A helical minibinder against ATP synthase subunit delta

The target, ATP synthase subunit delta from Gammaproteobacteria: MADNASIARPYAKAVFDLAQESGSFESWSAALEHLAAISRDESFQTLVLDPRTNDSRVVELLADLSKDSLPEGGTNFVKLLVQNDRLGSLTDIGQQYEELVAKAKAIVNAEVITAIALTDDQKASLSSALETRLGMKVSLAQTIDASLVGGAVVKAGDMVIDGSAKGRIEKLTTTLMR

The starting design, a minibinder of 65 residues: MKLTAKELAKLYKIIKALMPDEYAAVKLRLINAKNEEEAEKILEKYKEEFLEEFEEEIEEFLASQ

Structure prediction before any mutation:
């Protein structure tokens, strides 16, 4: 018997490909989480194990419980899992799907070094400017270095922007947005 | 490696029997394909991946026929 991680990978990859092609990462995330929660429910498991319950009945129940949360292709996904007796893999499928999504969305960790703490508005503006310039999501971490006479240094991967000589966050943000 | 249509169909029957989850994953992608061109691209991609991964098993199987 193959382990759940090995079983889950082909399904997770197929769902990821569908979601990427249709721009539906978030709706598939919600659907997989919902289906996994149903699959862990004790009453649901008892119904599935009942020899009087055929595959058609299980698919119908999952579709009814998930009616407004299944993206395009979701009913076919459920049918294939039921046909292959793989509902027990749904939690692993969801976890591996989220790993694929995270990899595809590439997140850059940026450090901003200032003499004085940035306001929340300044952080949001800088993060937005970095995301626009890099084409990637940015996780911003602030470091305070009182030895800076003024201004800011921004480090994101190999990119370094040293605004300390000119000393203002507005200037740095304008440079990144340009 | 190049397979005829008959050899490919036989290969897919073997994959279905031995690797039902991979077969189901391909089927899911094909069912949702918008047209024949997209379906052919999906099938070609999976064909290449399976042939590369299972080249030795396929060769042994073909040699035993």
């Amino acid at each position: 018997m193959a382990d759940n991680a090995s079983i889950a990978r082909p399904y997770a990859k197929a769902v990821f490909d569908l979601a990427q092609e249709s721009g539906s990462f978030e709706s598939w995330s919600a659907a997989l989480e919902h289906l996994a929660a149903i699959s862990r429910d004790e009453s649901f498991q008892t119904l599935v194990l009942d020899p009087r319950t055929n595959d058609s009945r299980v698919v119908e129940l999952l579709a009814d419980l998930s009616k407004d949360s299944l993206p395009e292709g979701g009913t076919n996904f459920v049918k294939l899992l039921v046909q292959n007796d793989r509902l027990g893999s749904l939690t692993d499928i969801g976890q591996q799907y989220e790993e694929l999504v995270a990899k595809a969305k590439a997140i850059v960790n940026a450090e901003v070094i200032t003499a004085i703490a940035l306001t929340d508005d300044q952080k949001a503006s800088l993060s937005s400017a970095l995301e626009t310039r890099l084409g990637m999501k940015v996780s911003l971490a602030q470091t305070i270095d009182a030895s800076l006479v003024g201004g800011a240094v921004v480090k994101a991967g190999d990119m370094v922007i040293d605004g300390s000589a000119k000393g203002r966050i507005e200037k740095l943000t304008t440079t990144l947005m340009r | 490696m190049k397979l005829t249509a008959k050899e490919l169909a036989k290969l897919y029957k073997i994959i279905k029997a031995l690797m039902p989850d991979e077969y189901a994953a391909v089927k899911l992608r094909l069912i949702n394909a918008k047209n024949e061109e997209e379906a052919e691209k999906i099938l070609e991609k999976y064909k290449e991946e399976f042939l590369e991964e299972f080249e030795e098993e396929i060769e042994e199987f073909l040699a035993s026929q």

The site is a helical face of the target. Its nonpolar part includes P10, Y11, A14, L18, F77 and L80, bordered by polar N76 and N84 and charged K13, D17, E21 and R86. The binder lays its second helix across this surface, while its third approaches the edge around K13, D17 and E21. All structures and outcomes here are computed, and none has been confirmed by experiment. Each variant is made from, and compared with, the best design so far, called the incumbent. Mutated positions always belong to the binder.

1. The first variant changes I to M at position 31, in the second helix, where the isoleucine rests against the target's N76. It ranks far higher than the start and becomes the incumbent. The methionine lies against the same asparagine, so the contacts do not explain the size of the gain. An unbranched, flexible side chain may simply settle onto this surface more easily.

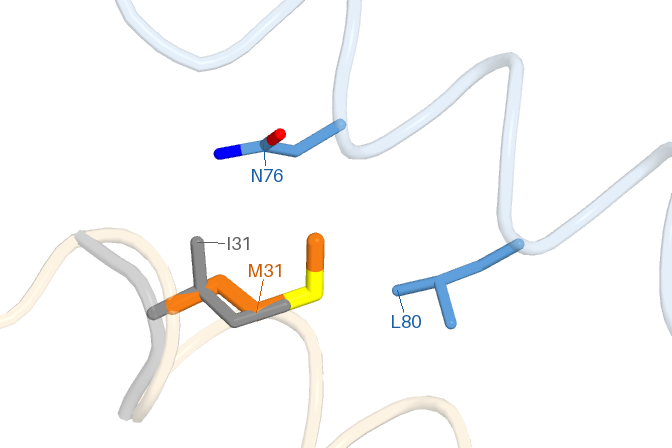
I to M at position 31, with the old side chain in gray, the new one in orange and the target's N76 and L80 in blue. These views use one predicted model apiece and draw its polar contacts as dashes; the text follows the consensus of the predictions, so the two can differ.

2. Next comes L to F at position 28, whose leucine sits among the target's L18, N76, F77 and L80. The modelled interaction gets weaker, and the leucine stays. The ring keeps those neighbors and also reaches the target's A14, V15 and W28, but the binder loses the backbone hydrogen bond from its P20 to N84 and the salt bridge from its R29 to D17. In this background, accommodating the ring may cost more nearby than the extra packing returns.

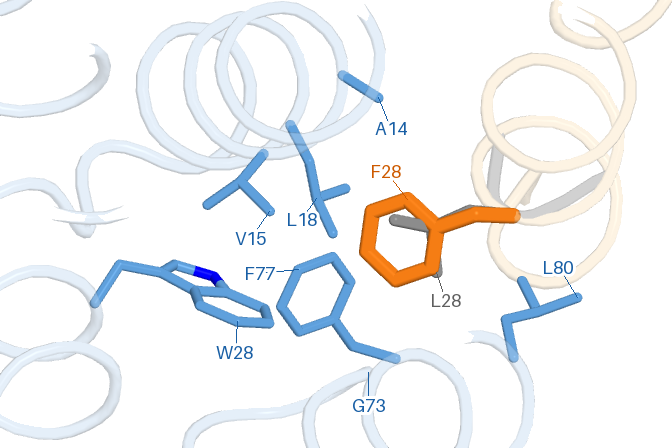
L to F at position 28, among the target's A14, V15, L18, W28, F77 and L80.

3. In the third helix, the mutation is E to H at position 38, where the glutamate lies close to the like charge of the target's E21. This variant scores below the incumbent and is dropped. The histidine replaces the apparent repulsion with a hydrogen bond to E21, which looks favorable, so the local chemistry leaves the result unexplained.

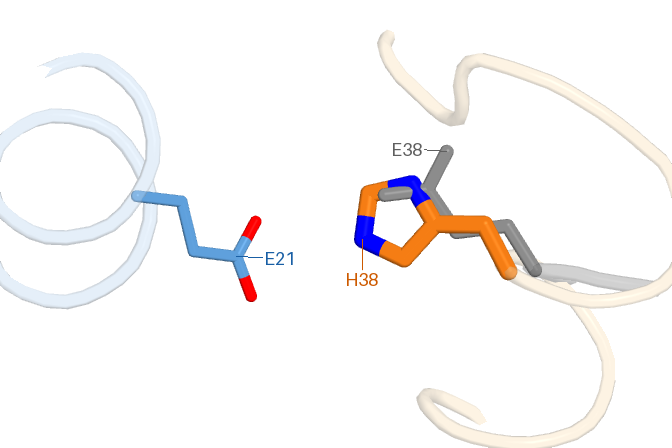
E to H at position 38, beside the target's E21.

4. This variant combines P to E at position 20, D to I at 21 and K to R at 45. The proline's backbone hydrogen bonds to the target's N84, the aspartate hydrogen bonds to Y11 and pairs with R86, and the lysine pairs with D17 near K13. The combination ranks far lower and is discarded, with no reliable placement on the target. Isoleucine can make neither of the aspartate's polar interactions, a plausible cause, though losing the rigid proline could also matter.

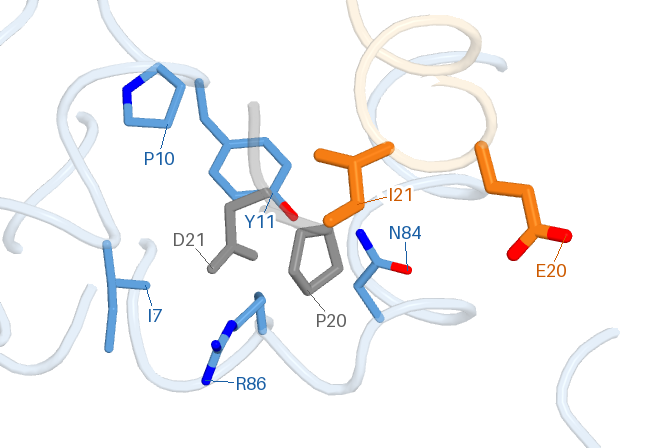
D to I at position 21 and P to E at 20, superposed on the incumbent's pose near the target's Y11, N84 and R86.

5. Here the mutations are L to R at position 28, R to W at 29 and E to W at 53. The leucine occupies the patch around the target's L18, F77 and L80, the arginine bridges to D17 and E21, and the glutamate has no consistent partner. Together they are predicted to impair binding severely, and the incumbent stands. The docking becomes uncertain. Putting a charge into a nonpolar patch while removing one from an acidic edge probably mismatches both, but the effects cannot be separated.

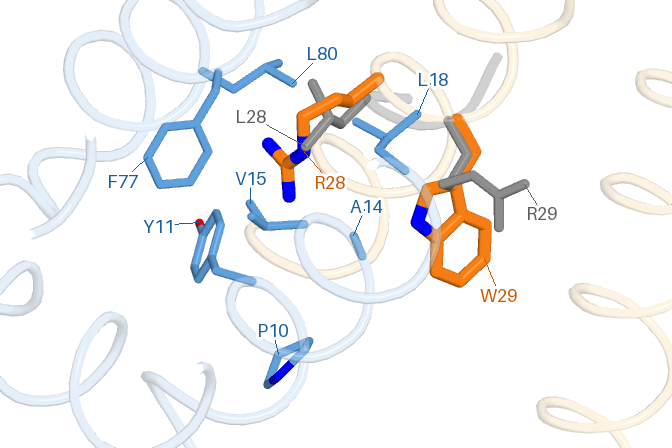
L to R at position 28 and R to W at 29, overlaid on the incumbent's pose by the target's A14, L18, F77 and L80.

6. The next set is E to K at position 22, K to P at 45 and E to A at 53. E22 lies against the target's P10, K45 pairs with D17, and E53 has no regular contact. The variant falls far below the incumbent and is not kept, and its position on the target is unresolved. A proline within the third helix could distort it as well as remove the salt bridge, and the lysine at 22 might be repelled by the target's nearby R9.

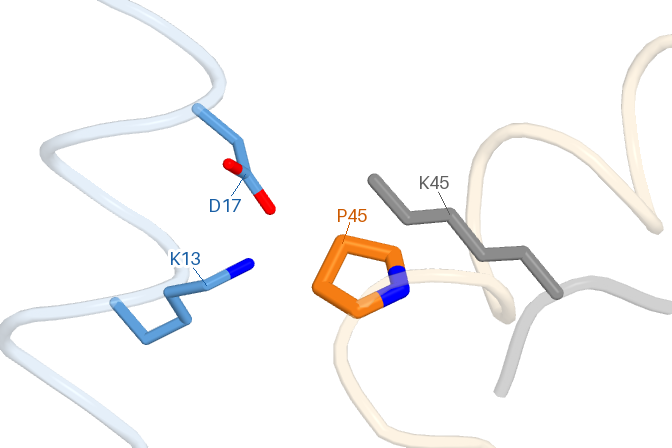
K to P at position 45, placed in the incumbent's pose next to the target's K13 and D17.

7. Now E to D at position 22 joins E to H at 38 and E to D at 48. Of these glutamates, the first touches the target's P10, the second lies near E21, and the third has no steady partner. The modelled interaction gets stronger, and all three are carried forward. D22 still rests on P10, H38 hydrogen bonds to E21, and D48 makes no lasting contact. Because the histidine alone ranks lower, the gain presumably depends on one or both aspartates, or on the combination.

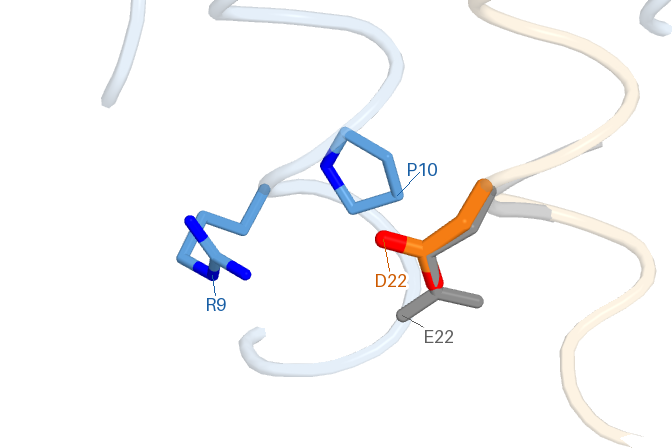
E to D at position 22, near the target's R9 and P10.

8. The mutation here is R to N at position 29. The arginine runs over the target's A14, D17 and L18 and forms salt bridges with D17 and E21. The variant ranks lower, so arginine is retained. Asparagine hydrogen bonds to the backbone of A14 and still touches L18, while the binder's Y46 gains a hydrogen bond to D17. These neutral contacts apparently cannot replace a long cationic side chain serving both carboxylates.

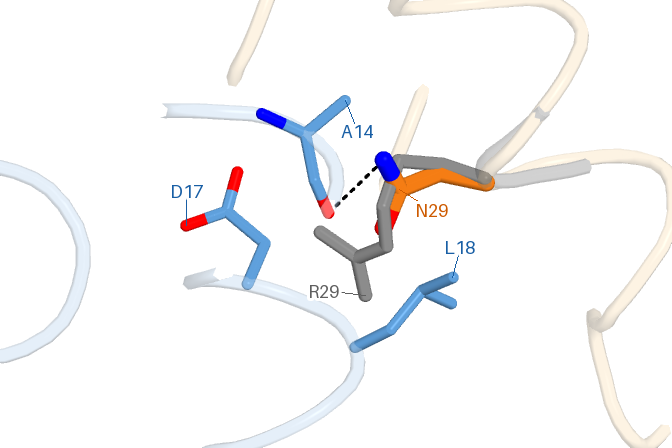
R to N at position 29, with the old binder superposed on the new pose by the target's A14, D17 and L18.

9. This variant carries L to I at position 8, D to A at 22 and A to G at 25. L8, in the first helix, has no consistent target contact, while D22 and A25 both lean on the target's P10. It scores below the incumbent and is set aside. A22 and G25 only graze P10, with G25 also brushing A14, although the binder's Y46 again hydrogen bonds to D17. Thinner packing around the proline is a likely cost, and glycine may also loosen the helix.

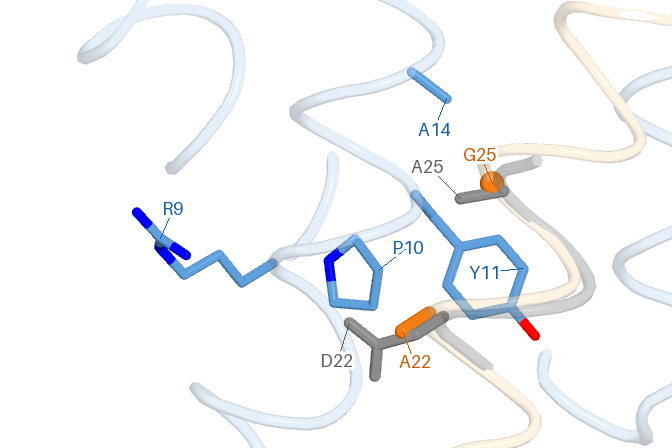
A to G at position 25 and D to A at 22, opposite the target's R9, P10, Y11 and A14.

10. L to F at position 28 returns, with Y to F at 12 and F to Y at 61. The leucine contacts the target's L18, N76, F77 and L80, while the other two residues, in the first and third helices, have no regular partners there. The set is predicted to improve binding and becomes the incumbent. F28 again extends to the target's A14, V15 and W28, and this time the binder's R29 keeps its salt bridge to D17. F12 and Y61 stay out of the interface. They, or the mutations inherited from variant 7, may help the binder accommodate the ring, but no single mutation can be credited.

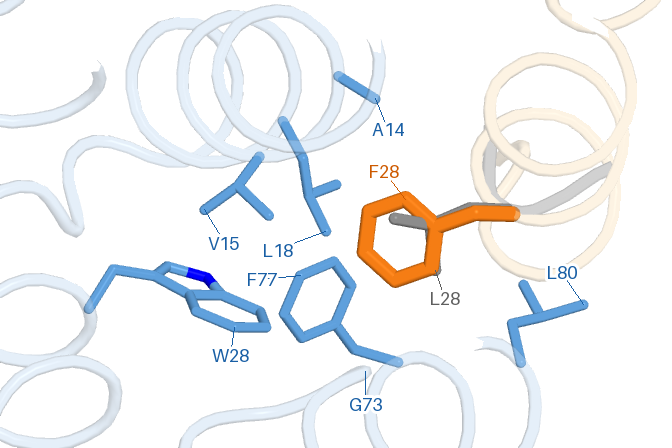
L to F at position 28, surrounded by the target's A14, V15, L18, W28, F77 and L80.

11. The mutations are P to E at position 20, F to R at 28 and E to D at 53. In the incumbent, P20 only brushes the target's N84, F28 fills the nonpolar patch, and E53 now forms a salt bridge with R9. The variant ranks far lower and is rejected, with no dependable binding mode. As in variant 5, a charge at 28 is the natural suspect, although the proline is also gone and the shorter acid may not reach R9.

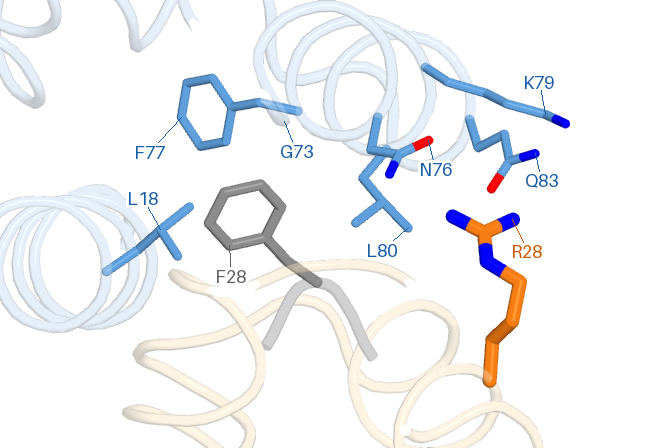
F to R at position 28, overlaid on the incumbent's pose near the target's L18, N76, F77 and L80.

12. This variant enlarges F to W at position 28 and changes R to W at 29 and N to L at 32. The phenylalanine sits in the nonpolar patch, the arginine pairs with the target's D17 and E21, and the asparagine touches L18 and hydrogen bonds to N76. Predicted binding drops sharply, leaving the incumbent in place. No clear pose emerges. Adjacent tryptophans may be too bulky, and the new side chains at 29 and 32 cannot reproduce the old polar interactions.

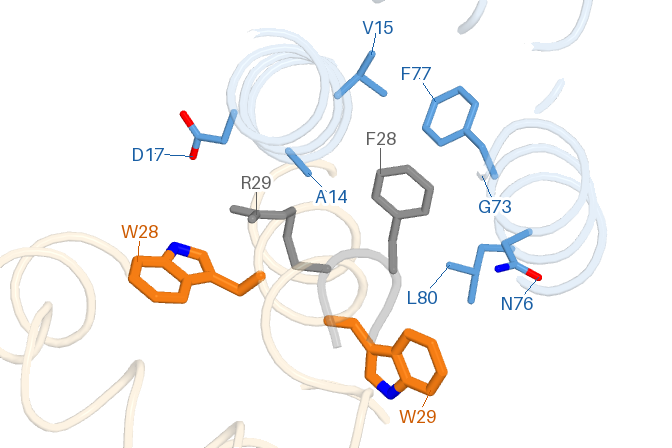
F to W at position 28 and R to W at 29, set in the incumbent's pose against the target's A14, D17, N76, F77 and L80.

13. Near the end of the third helix comes L to K at position 62, where the leucine has no stable contact with the target. The ranking is essentially unchanged, and the incumbent keeps its leucine. The lysine finds no partner either, consistent with a position remote from the site.

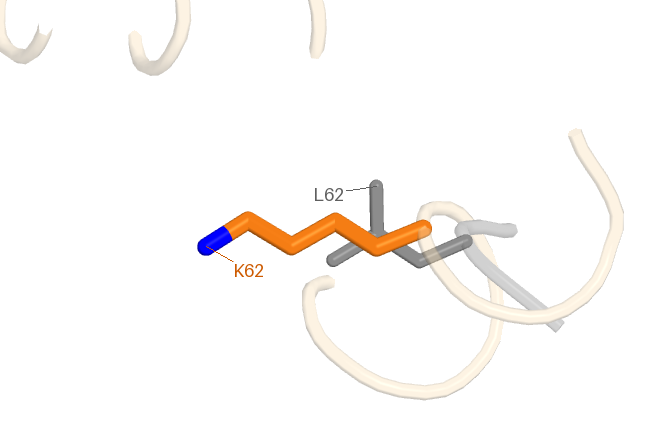
L to K at position 62, with no target residue close enough to be drawn.

14. Here D to Y at position 21 accompanies A to M at 24 and E to Q at 53. The aspartate engages the target's Y11 and R86, the alanine packs against Y11, and the glutamate pairs with R9. The modelled interaction gets much weaker, and none is adopted. Y21 lies against I7 and R86 without the former hydrogen bond or salt bridge, M24 touches Y11 and N84, and Q53 lets go of R9. The added packing seems a poor exchange for the lost charge pairs, though crowding at 24 may contribute.

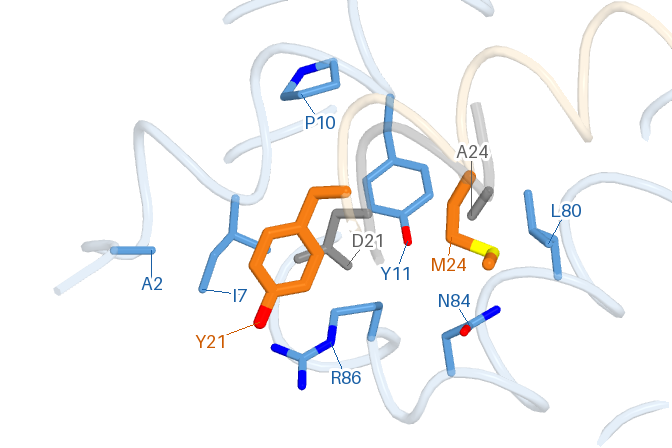
D to Y at position 21 and A to M at 24, near the target's I7, Y11, N84 and R86.

15. The mutation is K to R at position 45, whose lysine pairs with the target's D17 while lying near K13. The variant scores about level with the incumbent, which remains. Arginine reproduces both the salt bridge and the nearby like charge, suggesting that either cation serves and that this mutation is unlikely to explain variant 4.

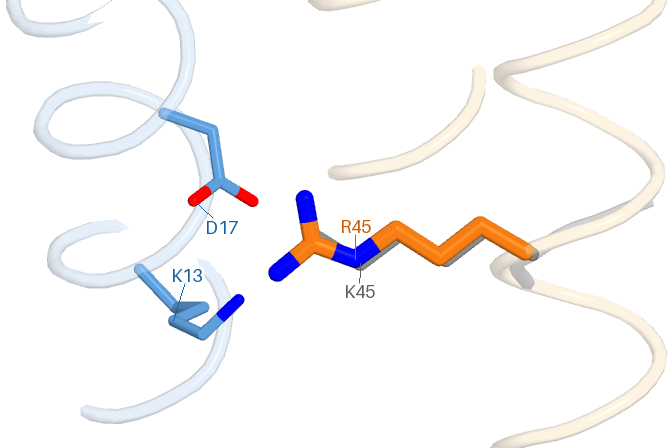
K to R at position 45, beside the target's K13 and D17.

The best design overall is variant 10, which ranks far higher than the start and has a confidently predicted interface. It carries M31 from variant 1; D22, H38 and D48 from variant 7; and its own F12, F28 and Y61.

Its sequence: MKLTAKELAKLFKIIKALMPDDYAAVKFRLMNAKNEEHAEKILEKYKDEFLEEFEEEIEEYLASQ

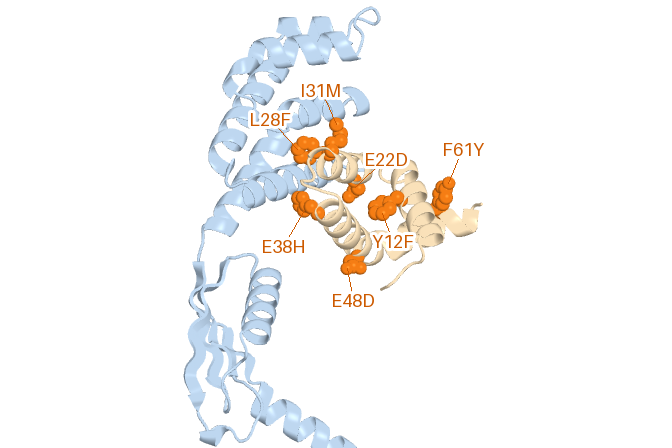
The final complex, with the target in pale blue, the binder in pale orange and the side chains that differ from the start as orange spheres.

For this target, the predictions favor a helix with a nonpolar center and matched charges around it. Binder position 28 wants a hydrophobic side chain against the target's L18, F77 and L80, with leucine or phenylalanine preferred according to the background. Methionine at 31, over N76 and L80, gives the clearest single gain. Alanines at 24 and 25 fit against the target's Y11 and P10, and N32 hydrogen bonds to N76.

Around that center, the predictions favor arginine at 29 for the target's D17 and E21, and lysine or arginine at 45 for D17. Acids face the target's arginines, with the binder's D21 at R86 and Y11, and its D22 and E53 at R9, though their roles are inferred from combined mutations. Histidine at 38 hydrogen bonds to the target's E21 but gives no gain alone. Shortening 29 to asparagine is disfavored. On the less direct evidence of grouped mutations, so are arginine at 28, tryptophan at 28 or 29, glutamate at 20, hydrophobic replacements at 21, glycine at 25 and proline at 45.